A tryptophan just one place from the end of its chain is the landmark of this site, where helices and loops present a largely aromatic surface. The target is a TipAS antibiotic-recognition domain protein from Micrococcales, and the binder is a nanobody, numbered sequentially rather than by an antibody scheme.

Target sequence: MSRADWAAAKQNLDDVEHALVEAFTQGVKPGSAEANALADWHRASLFYFDVTPAKHVILARGYVEDARFTEHYEKLAEGLAPWLRDIITENARAYGVNPETVTWG

Starting binder: QVQLVESGGGLVQPGGSLRLSCAASGSVSSFFLVGWYRQAPGEQRESVASMRSSGTTDYADSVKGRFTISRDNAKNTVALQMNSLKPEDTAVYYCHAVSFEGGILFEYWGQGTQVTVSS

Here is the predicted structure of the unmutated complex.
Amino acid sequence: MSRADWAAAKQNLDDVEHALVEAFTQGVKPGSAEANALADWHRASLFYFDVTPAKHVILARGYVEDARFTEHYEKLAEGLAPWLRDIITENARAYGVNPETVTWG
Amino acid sequence: QVQLVESGGGLVQPGGSLRLSCAASGSVSSFFLVGWYRQAPGEQRESVASMRSSGTTDYADSVKGRFTISRDNAKNTVALQMNSLKPEDTAVYYCHAVSFEGGILFEYWGQGTQVTVSS
């Protein structure tokens, strides 16, 4: 991956994170069409490998379970990490994924 | 830069046990997730076991109760204890890790170690 490709990928991630903060601040509910679109965009921004909705749920748990990952999102907005976990989880349900039984496979 | 090196594969009879080990070289900071995949000839690579940084584990249904993943952070190693092995467990086993830095995910794979379960 070139330096230009890295810069573009980081900018896209920054853009989706800004949009997540705006939606969270406006009270967008997990499971809504707007939340699902944001979850899809966030999942696509994880560009080093193909992230399925099931893998995205596993990642979302990490955003709440691991203080270092939690800190990344909480510095953007207080309460963002658990809200992000919730919108990802509900979006995965819309794809027919059962969040209670997902594996990293 | 992270490199993963597997060891412990081999030939074993049905019902036997093997312990796979994965050594991480280079700077091992905090992996978001570590795990094991396997691939049999002509099949897709599948996840076998994973462990999140919290210590929470997940297993494929086909190995639950028989395989145990563990992690030694001081030694930068991940292990897979495989008990009650069956011929269908025959595959190349790959160590796998995901790291998270500034919102960006990085994925690492080992070269694989062969496990053969045959009478």

Every structure here is computed, and every outcome comes from comparing modelled interfaces, not from measurement. Each trial mutates the incumbent, the best design so far. Mutated residues belong to the binder, and the residues they touch belong to the target.

Say we engineer Phe31Glu + Phe100Trp + Glu107Trp into the binder, where Phe31 grazes Arg68, Phe100 lies against Phe69 and His72, and Glu107 against Phe49. Gain, loss, or no real change in binding? A predicted loss. The variant has no reliable placement on the target, so no single mutation can be blamed.

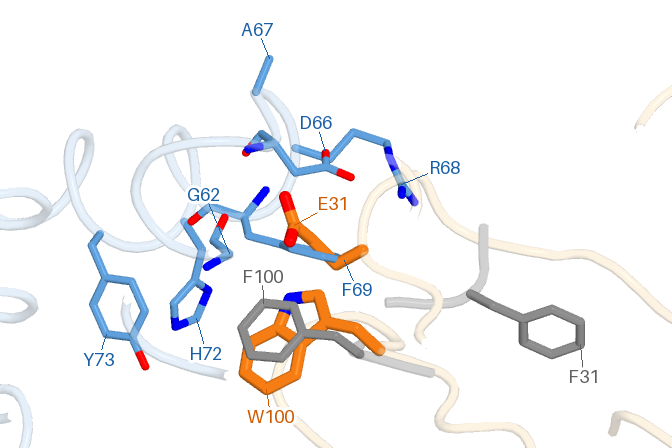
Phe100Trp and Phe31Glu near target Arg68, Phe69 and His72, with old side chains gray, new ones orange and target residues blue. In every panel, a dashed line is a polar contact in that particular model; the discussion ignores those that don't recur across predictions.

Phe32 in CDR1 contacts Ile58, Leu59, Gly62 and Phe69, while Phe106 in CDR3 contacts Trp6 and Tyr48. Is Phe32Ala + Phe106Tyr enhancing, neutral, or detrimental? Detrimental, in the prediction. The binding mode becomes uncertain. Alanine may leave a hydrophobic patch uncovered, though the added hydroxyl could also contribute.

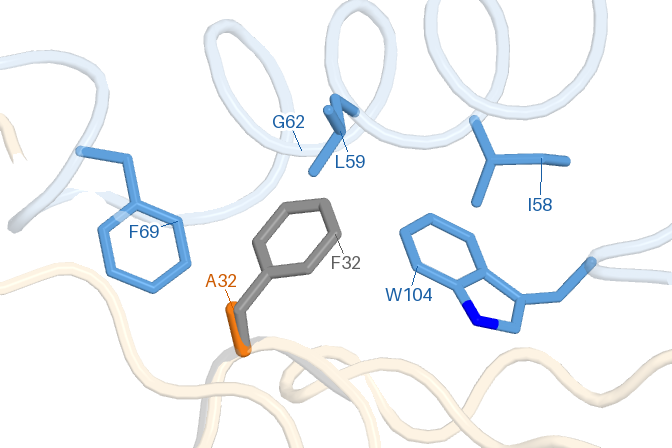
Phe32Ala beside target Ile58, Leu59, Gly62 and Phe69.

What does Phe32Leu + Phe100Leu do to binding, given that both rings rest on Phe69 and its neighbors? It leaves predicted binding about unchanged, and the incumbent stays. Each leucine keeps only Phe69, suggesting that aliphatic side chains can serve here, although opposing effects could be cancelling.

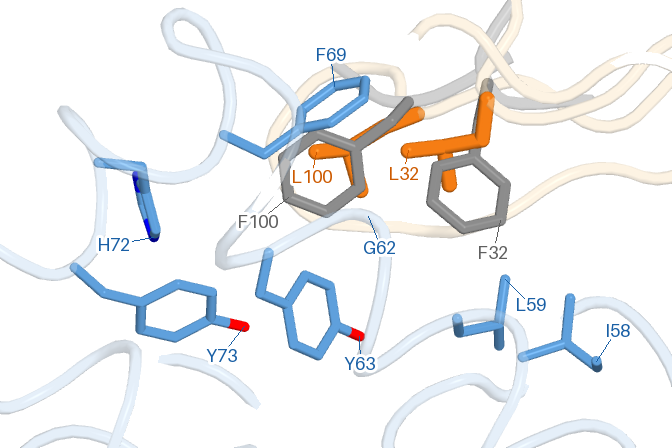
Phe32Leu and Phe100Leu around target Leu59, Phe69 and His72.

Say we introduce Val98Arg + Gly103Asn + Phe106Leu into CDR3. Val98 meets Phe49 and Trp104, Gly103 skims Leu13, Leu46 and His72, and Phe106 meets Trp6 and Tyr48. Gain, loss, or no real change? A computed loss, with no convincing docked arrangement. Placing a long, charged arginine between aromatic rings is one possible cause.

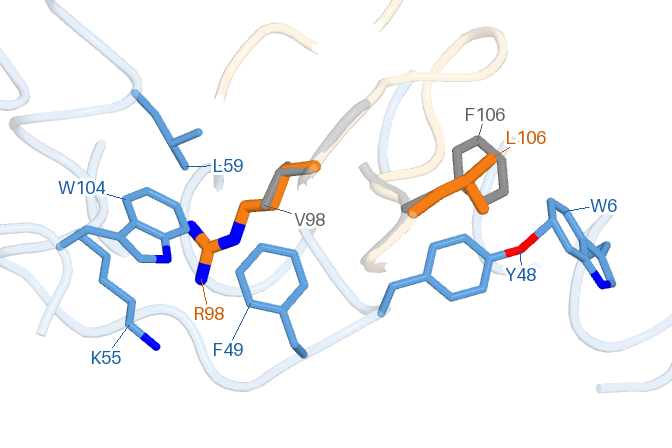
Phe106Leu and Val98Arg near target Trp6, Tyr48, Phe49 and Trp104.

Leu33 leans on the target's Trp104, and Phe100 on Phe69 and His72. How would you classify Leu33Ile + Phe100Met? It is predicted to be enhancing, and becomes the incumbent. Ile33 keeps Trp104, while Met100 holds Phe69. Both remain hydrophobic, but the contacts do not explain the gain.

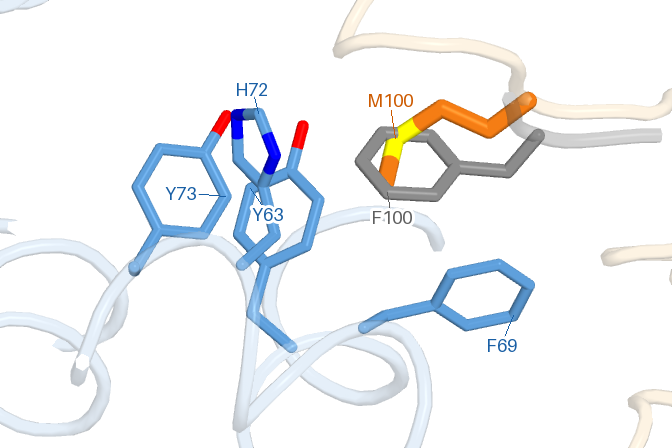
Phe100Met beside target Tyr63, Phe69 and His72.

What does Phe32Leu do alone, now that Phe32 touches Leu59, Gly62 and Phe69? It enhances modelled binding and is carried forward. Leu32 retains Gly62 and Phe69. Elsewhere, binder Tyr37 gains a hydrogen bond to Trp104, binder Ser50 settles against that tryptophan, and binder Arg52 against Arg61. The smaller side chain may let the nanobody seat better.

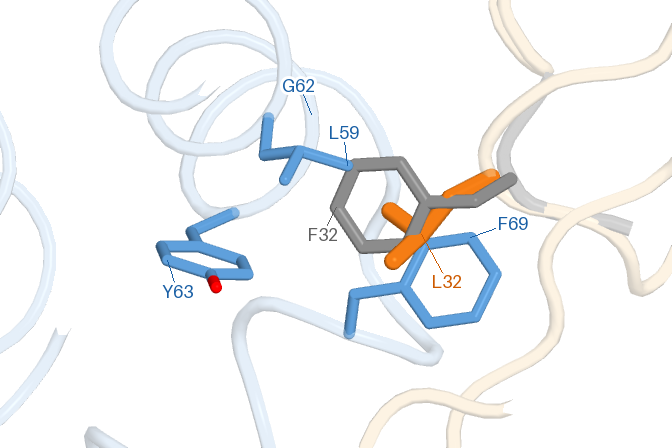
Phe32Leu among target Leu59, Gly62, Tyr63 and Phe69.

Say we make Leu32Met + Ile104Ser, where Leu32 contacts Gly62 and Phe69 and the binder's Ile104 contacts Trp6, Ala9 and Leu13. Gain or loss, or neither? A predicted gain, giving a new incumbent. Met32 reaches Leu59, Tyr63 and Phe69, while Ser104 only brushes Leu13. Flexible methionine may fit this patch well, but the two effects are not separated.

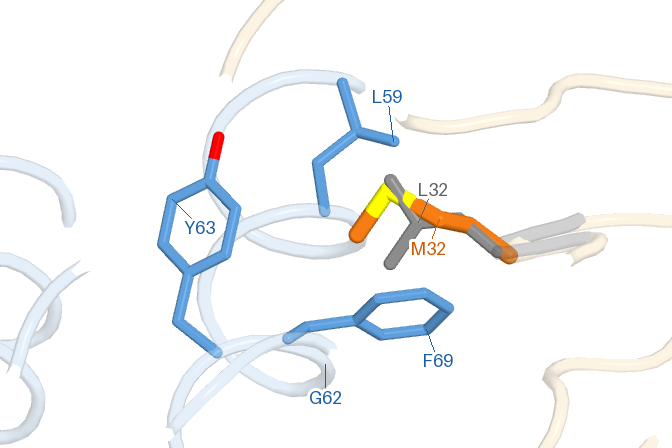
Leu32Met among target Leu59, Tyr63 and Phe69.

Ser30 lightly touches Arg68 and Phe69, and Met100 now rests on Phe69 and His72. Is Ser30Gly + Met100His enhancing, neutral, or detrimental? Strongly detrimental, as modelled. Gly30 grazes Arg68, and His100 contacts Phe69 and hydrogen-bonds to Tyr63. However, binder Ser50 and Asp58 lose interactions with Trp104, and binder Arg52 with Arg61. A polar ring may suit this aromatic cluster poorly, or glycine may loosen CDR1.

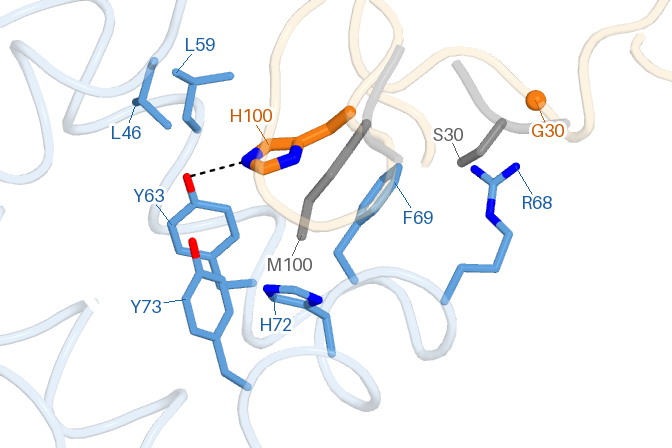
Met100His and Ser30Gly near target Tyr63, Arg68 and Phe69.

Asp58 in CDR2 lies against Thr103 and hydrogen-bonds to the backbone of Trp104, while Ser30 skims Arg68 and Phe69. What does Ser30Glu + Asp58Thr do? It impairs predicted binding. Glu30 forms no salt bridge with Arg68, and Thr58 scarcely reaches Trp104. The missing backbone bond is a likely cost.

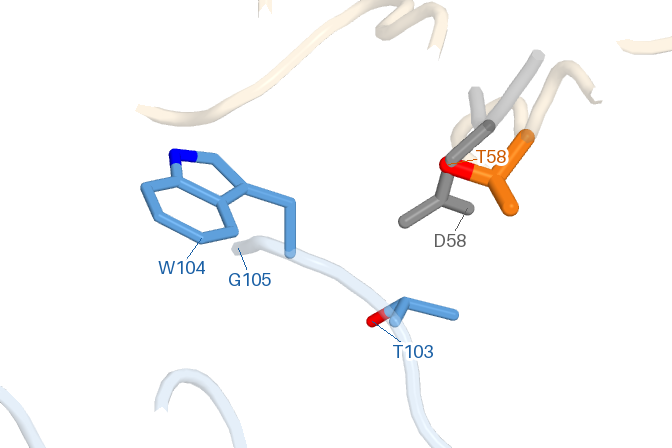
Asp58Thr beside target Thr103, Trp104 and Gly105.

Say we try Arg52Ile + Asp58Arg. Arg52 contacts Ile58, lies against the like-charged Arg61 and forms a salt bridge with Glu65, while Asp58 holds Thr103 and Trp104. Gain, loss, or no real change? A large predicted loss. No dependable complex emerges, plausibly because two polar anchors disappear together.

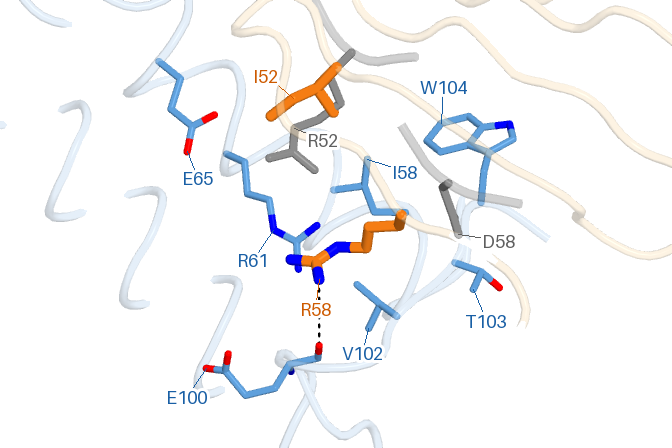
Arg52Ile and Asp58Arg near target Arg61, Glu65, Thr103 and Trp104.

Ile33 sits against the target's Trp104. How would you classify Ile33Gln? Severely detrimental to computed affinity. Glutamine still touches the tryptophan, so contact alone is not enough. A polar amide probably covers the indole less favorably than leucine or isoleucine does.

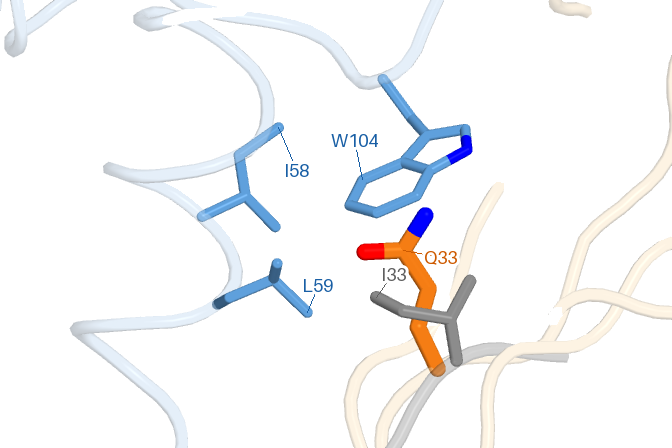
Ile33Gln beside target Ile58, Leu59 and Trp104.

What does Ser50Val + Asp58Asn do, given that Ser50 touches Trp104 and Asp58 bonds to its backbone while touching Thr103? It weakens modelled binding. Val50 keeps Trp104 and Asn58 keeps Thr103, but the hydrogen bond vanishes, as it does with threonine. This points to a need for the carboxylate, though valine may share the blame.

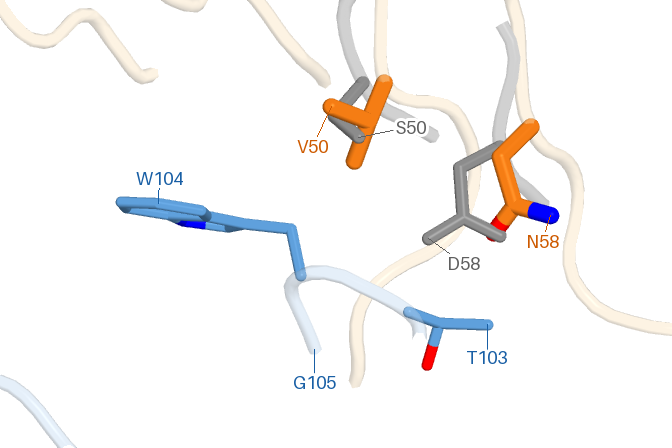
Asp58Asn and Ser50Val beside target Thr103 and Trp104.

Say we engineer Ser29Thr + Ser54Leu + Met100Phe. Ser29 grazes Arg68, Ser54 touches and hydrogen-bonds to Glu65, and Met100 contacts Phe69 and His72. Gain, loss, or no real change? A predicted gain, and all three join the incumbent. Thr29 makes no lasting contact, Leu54 lies along Glu65 and Asp66, and binder Ser53 picks up Phe69. The restored Phe100 meets Tyr63, Phe69, His72 and Tyr73, more than it does in the starting design. Broader packing may explain the gain, though no mutation is isolated.

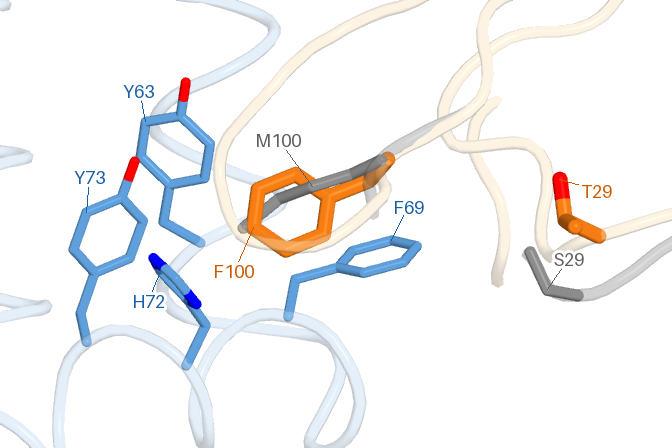
Met100Phe and Ser29Thr, with target Tyr63, Phe69, His72 and Tyr73.

In CDR3, Gly102 skims Leu13 and His72, and Leu105 nestles against Leu46, Phe49 and Leu59. Is Gly102Trp + Leu105Phe enhancing, neutral, or detrimental? Detrimental, by prediction. Trp102 reaches Trp6, Phe105 adds Tyr63, and binder Ser104 and Phe106 engage Phe47, but binder Arg52 slips off the target's Ile58. The added bulk may displace the binder.

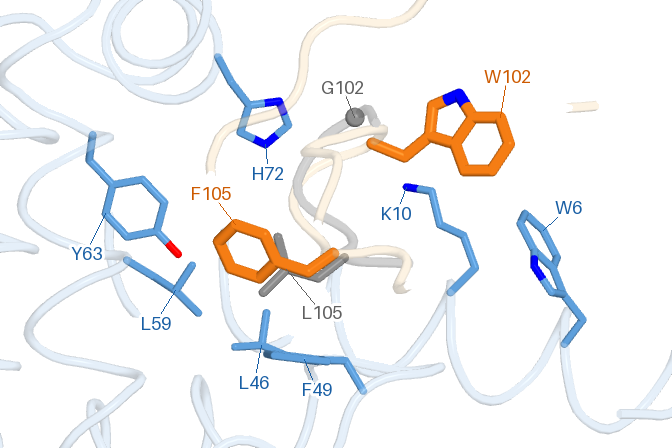
Leu105Phe and Gly102Trp near target Trp6, Leu46, Phe49 and Tyr63.

What does Arg52Gly + Phe100Trp do, with Arg52 spanning Ile58, Arg61 and Glu65, and Phe100 among Tyr63, Phe69, His72 and Tyr73? It greatly impairs predicted binding. Trp100 keeps the same partners, but Gly52 has none that persist, and binder Tyr37 loses a hydrogen bond to Lys55. Removing the arginine's salt bridge and packing seems the likelier cause, though tryptophan may also be too large.

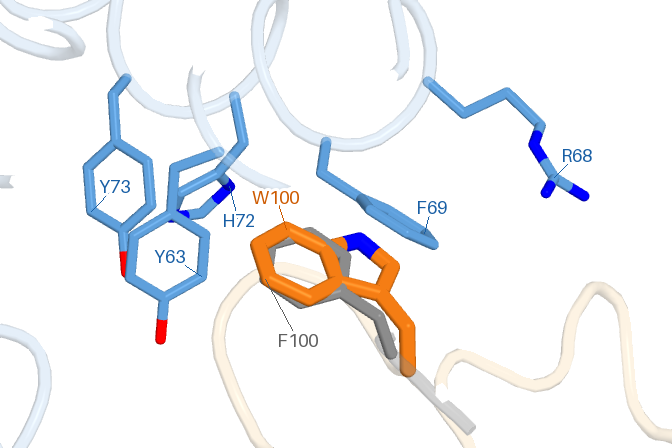
Phe100Trp among target Tyr63, Phe69, His72 and Tyr73.

Say we make Leu105Phe alone, replacing the side chain that meets Leu46, Phe49 and Leu59. Gain, loss, or no real change? A modelled loss. Phenylalanine keeps all three and adds Tyr63, so more contact need not mean a better fit. The pocket seems better shaped for leucine than for a rigid ring.

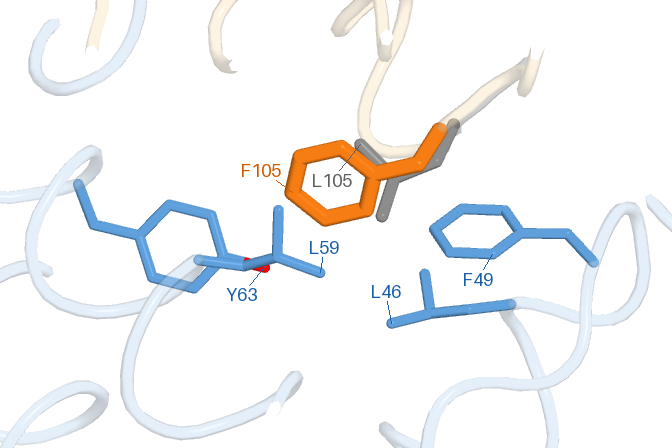
Leu105Phe among target Leu46, Phe49, Leu59 and Tyr63.

Gly102 and Gly103 both brush Leu13 and His72, with Gly103 also near Glu17, Leu46 and Tyr73. How would you classify Gly102Ala + Gly103Ala? Detrimental to predicted affinity. Ala102 remains in light contact and Ala103 presses on His72, while binder Tyr37 loses its bond to Lys55. The loop may need glycine's compactness or backbone freedom.

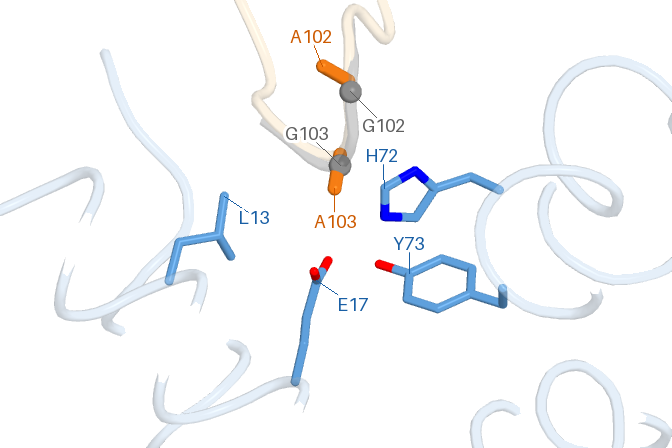
Gly103Ala and Gly102Ala near target Leu13, Glu17, His72 and Tyr73.

The best design overall is therefore the incumbent from the thirteenth trial, carrying Ser29Thr + Phe32Met + Leu33Ile + Ser54Leu + Ile104Ser. It is predicted to bind far better than the start, with a confidently modelled interface.

Final binder: QVQLVESGGGLVQPGGSLRLSCAASGSVTSFMIVGWYRQAPGEQRESVASMRSLGTTDYADSVKGRFTISRDNAKNTVALQMNSLKPEDTAVYYCHAVSFEGGSLFEYWGQGTQVTVSS

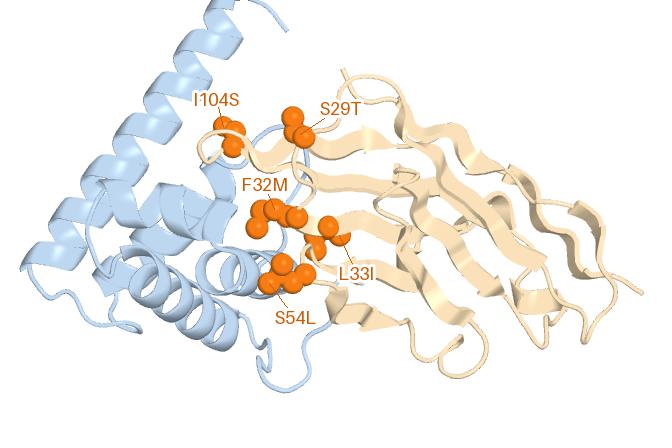
The final complex, with the target pale blue, the binder pale orange and side chains that differ from the start as orange spheres.

The predictions favor a binder that surrounds the target's Trp104, using hydrophobic Ile33 and Val98 together with Tyr37, Ser50 and His96, plus Asp58 to bond with its backbone. Around the target's Phe69, they favor a flexible hydrophobic residue such as methionine at binder position 32 and a nonpolar one at 100, phenylalanine in the best design. Binder Leu105 suits the pocket of Leu46, Phe49 and Leu59, and binder Phe106 covers Trp6 and Tyr48. At the polar edge, binder Arg52 pairs with Glu65 and binder Ser53 bonds to Asp66.

The clearest things to avoid in the binder, by these predictions, are polar glutamine at 33 and bulky phenylalanine at 105, each tested alone. Combined mutations also argue, less directly, against replacing Arg52 or Asp58, putting alanine at 32 or histidine at 100, and enlarging the glycines at 102 and 103.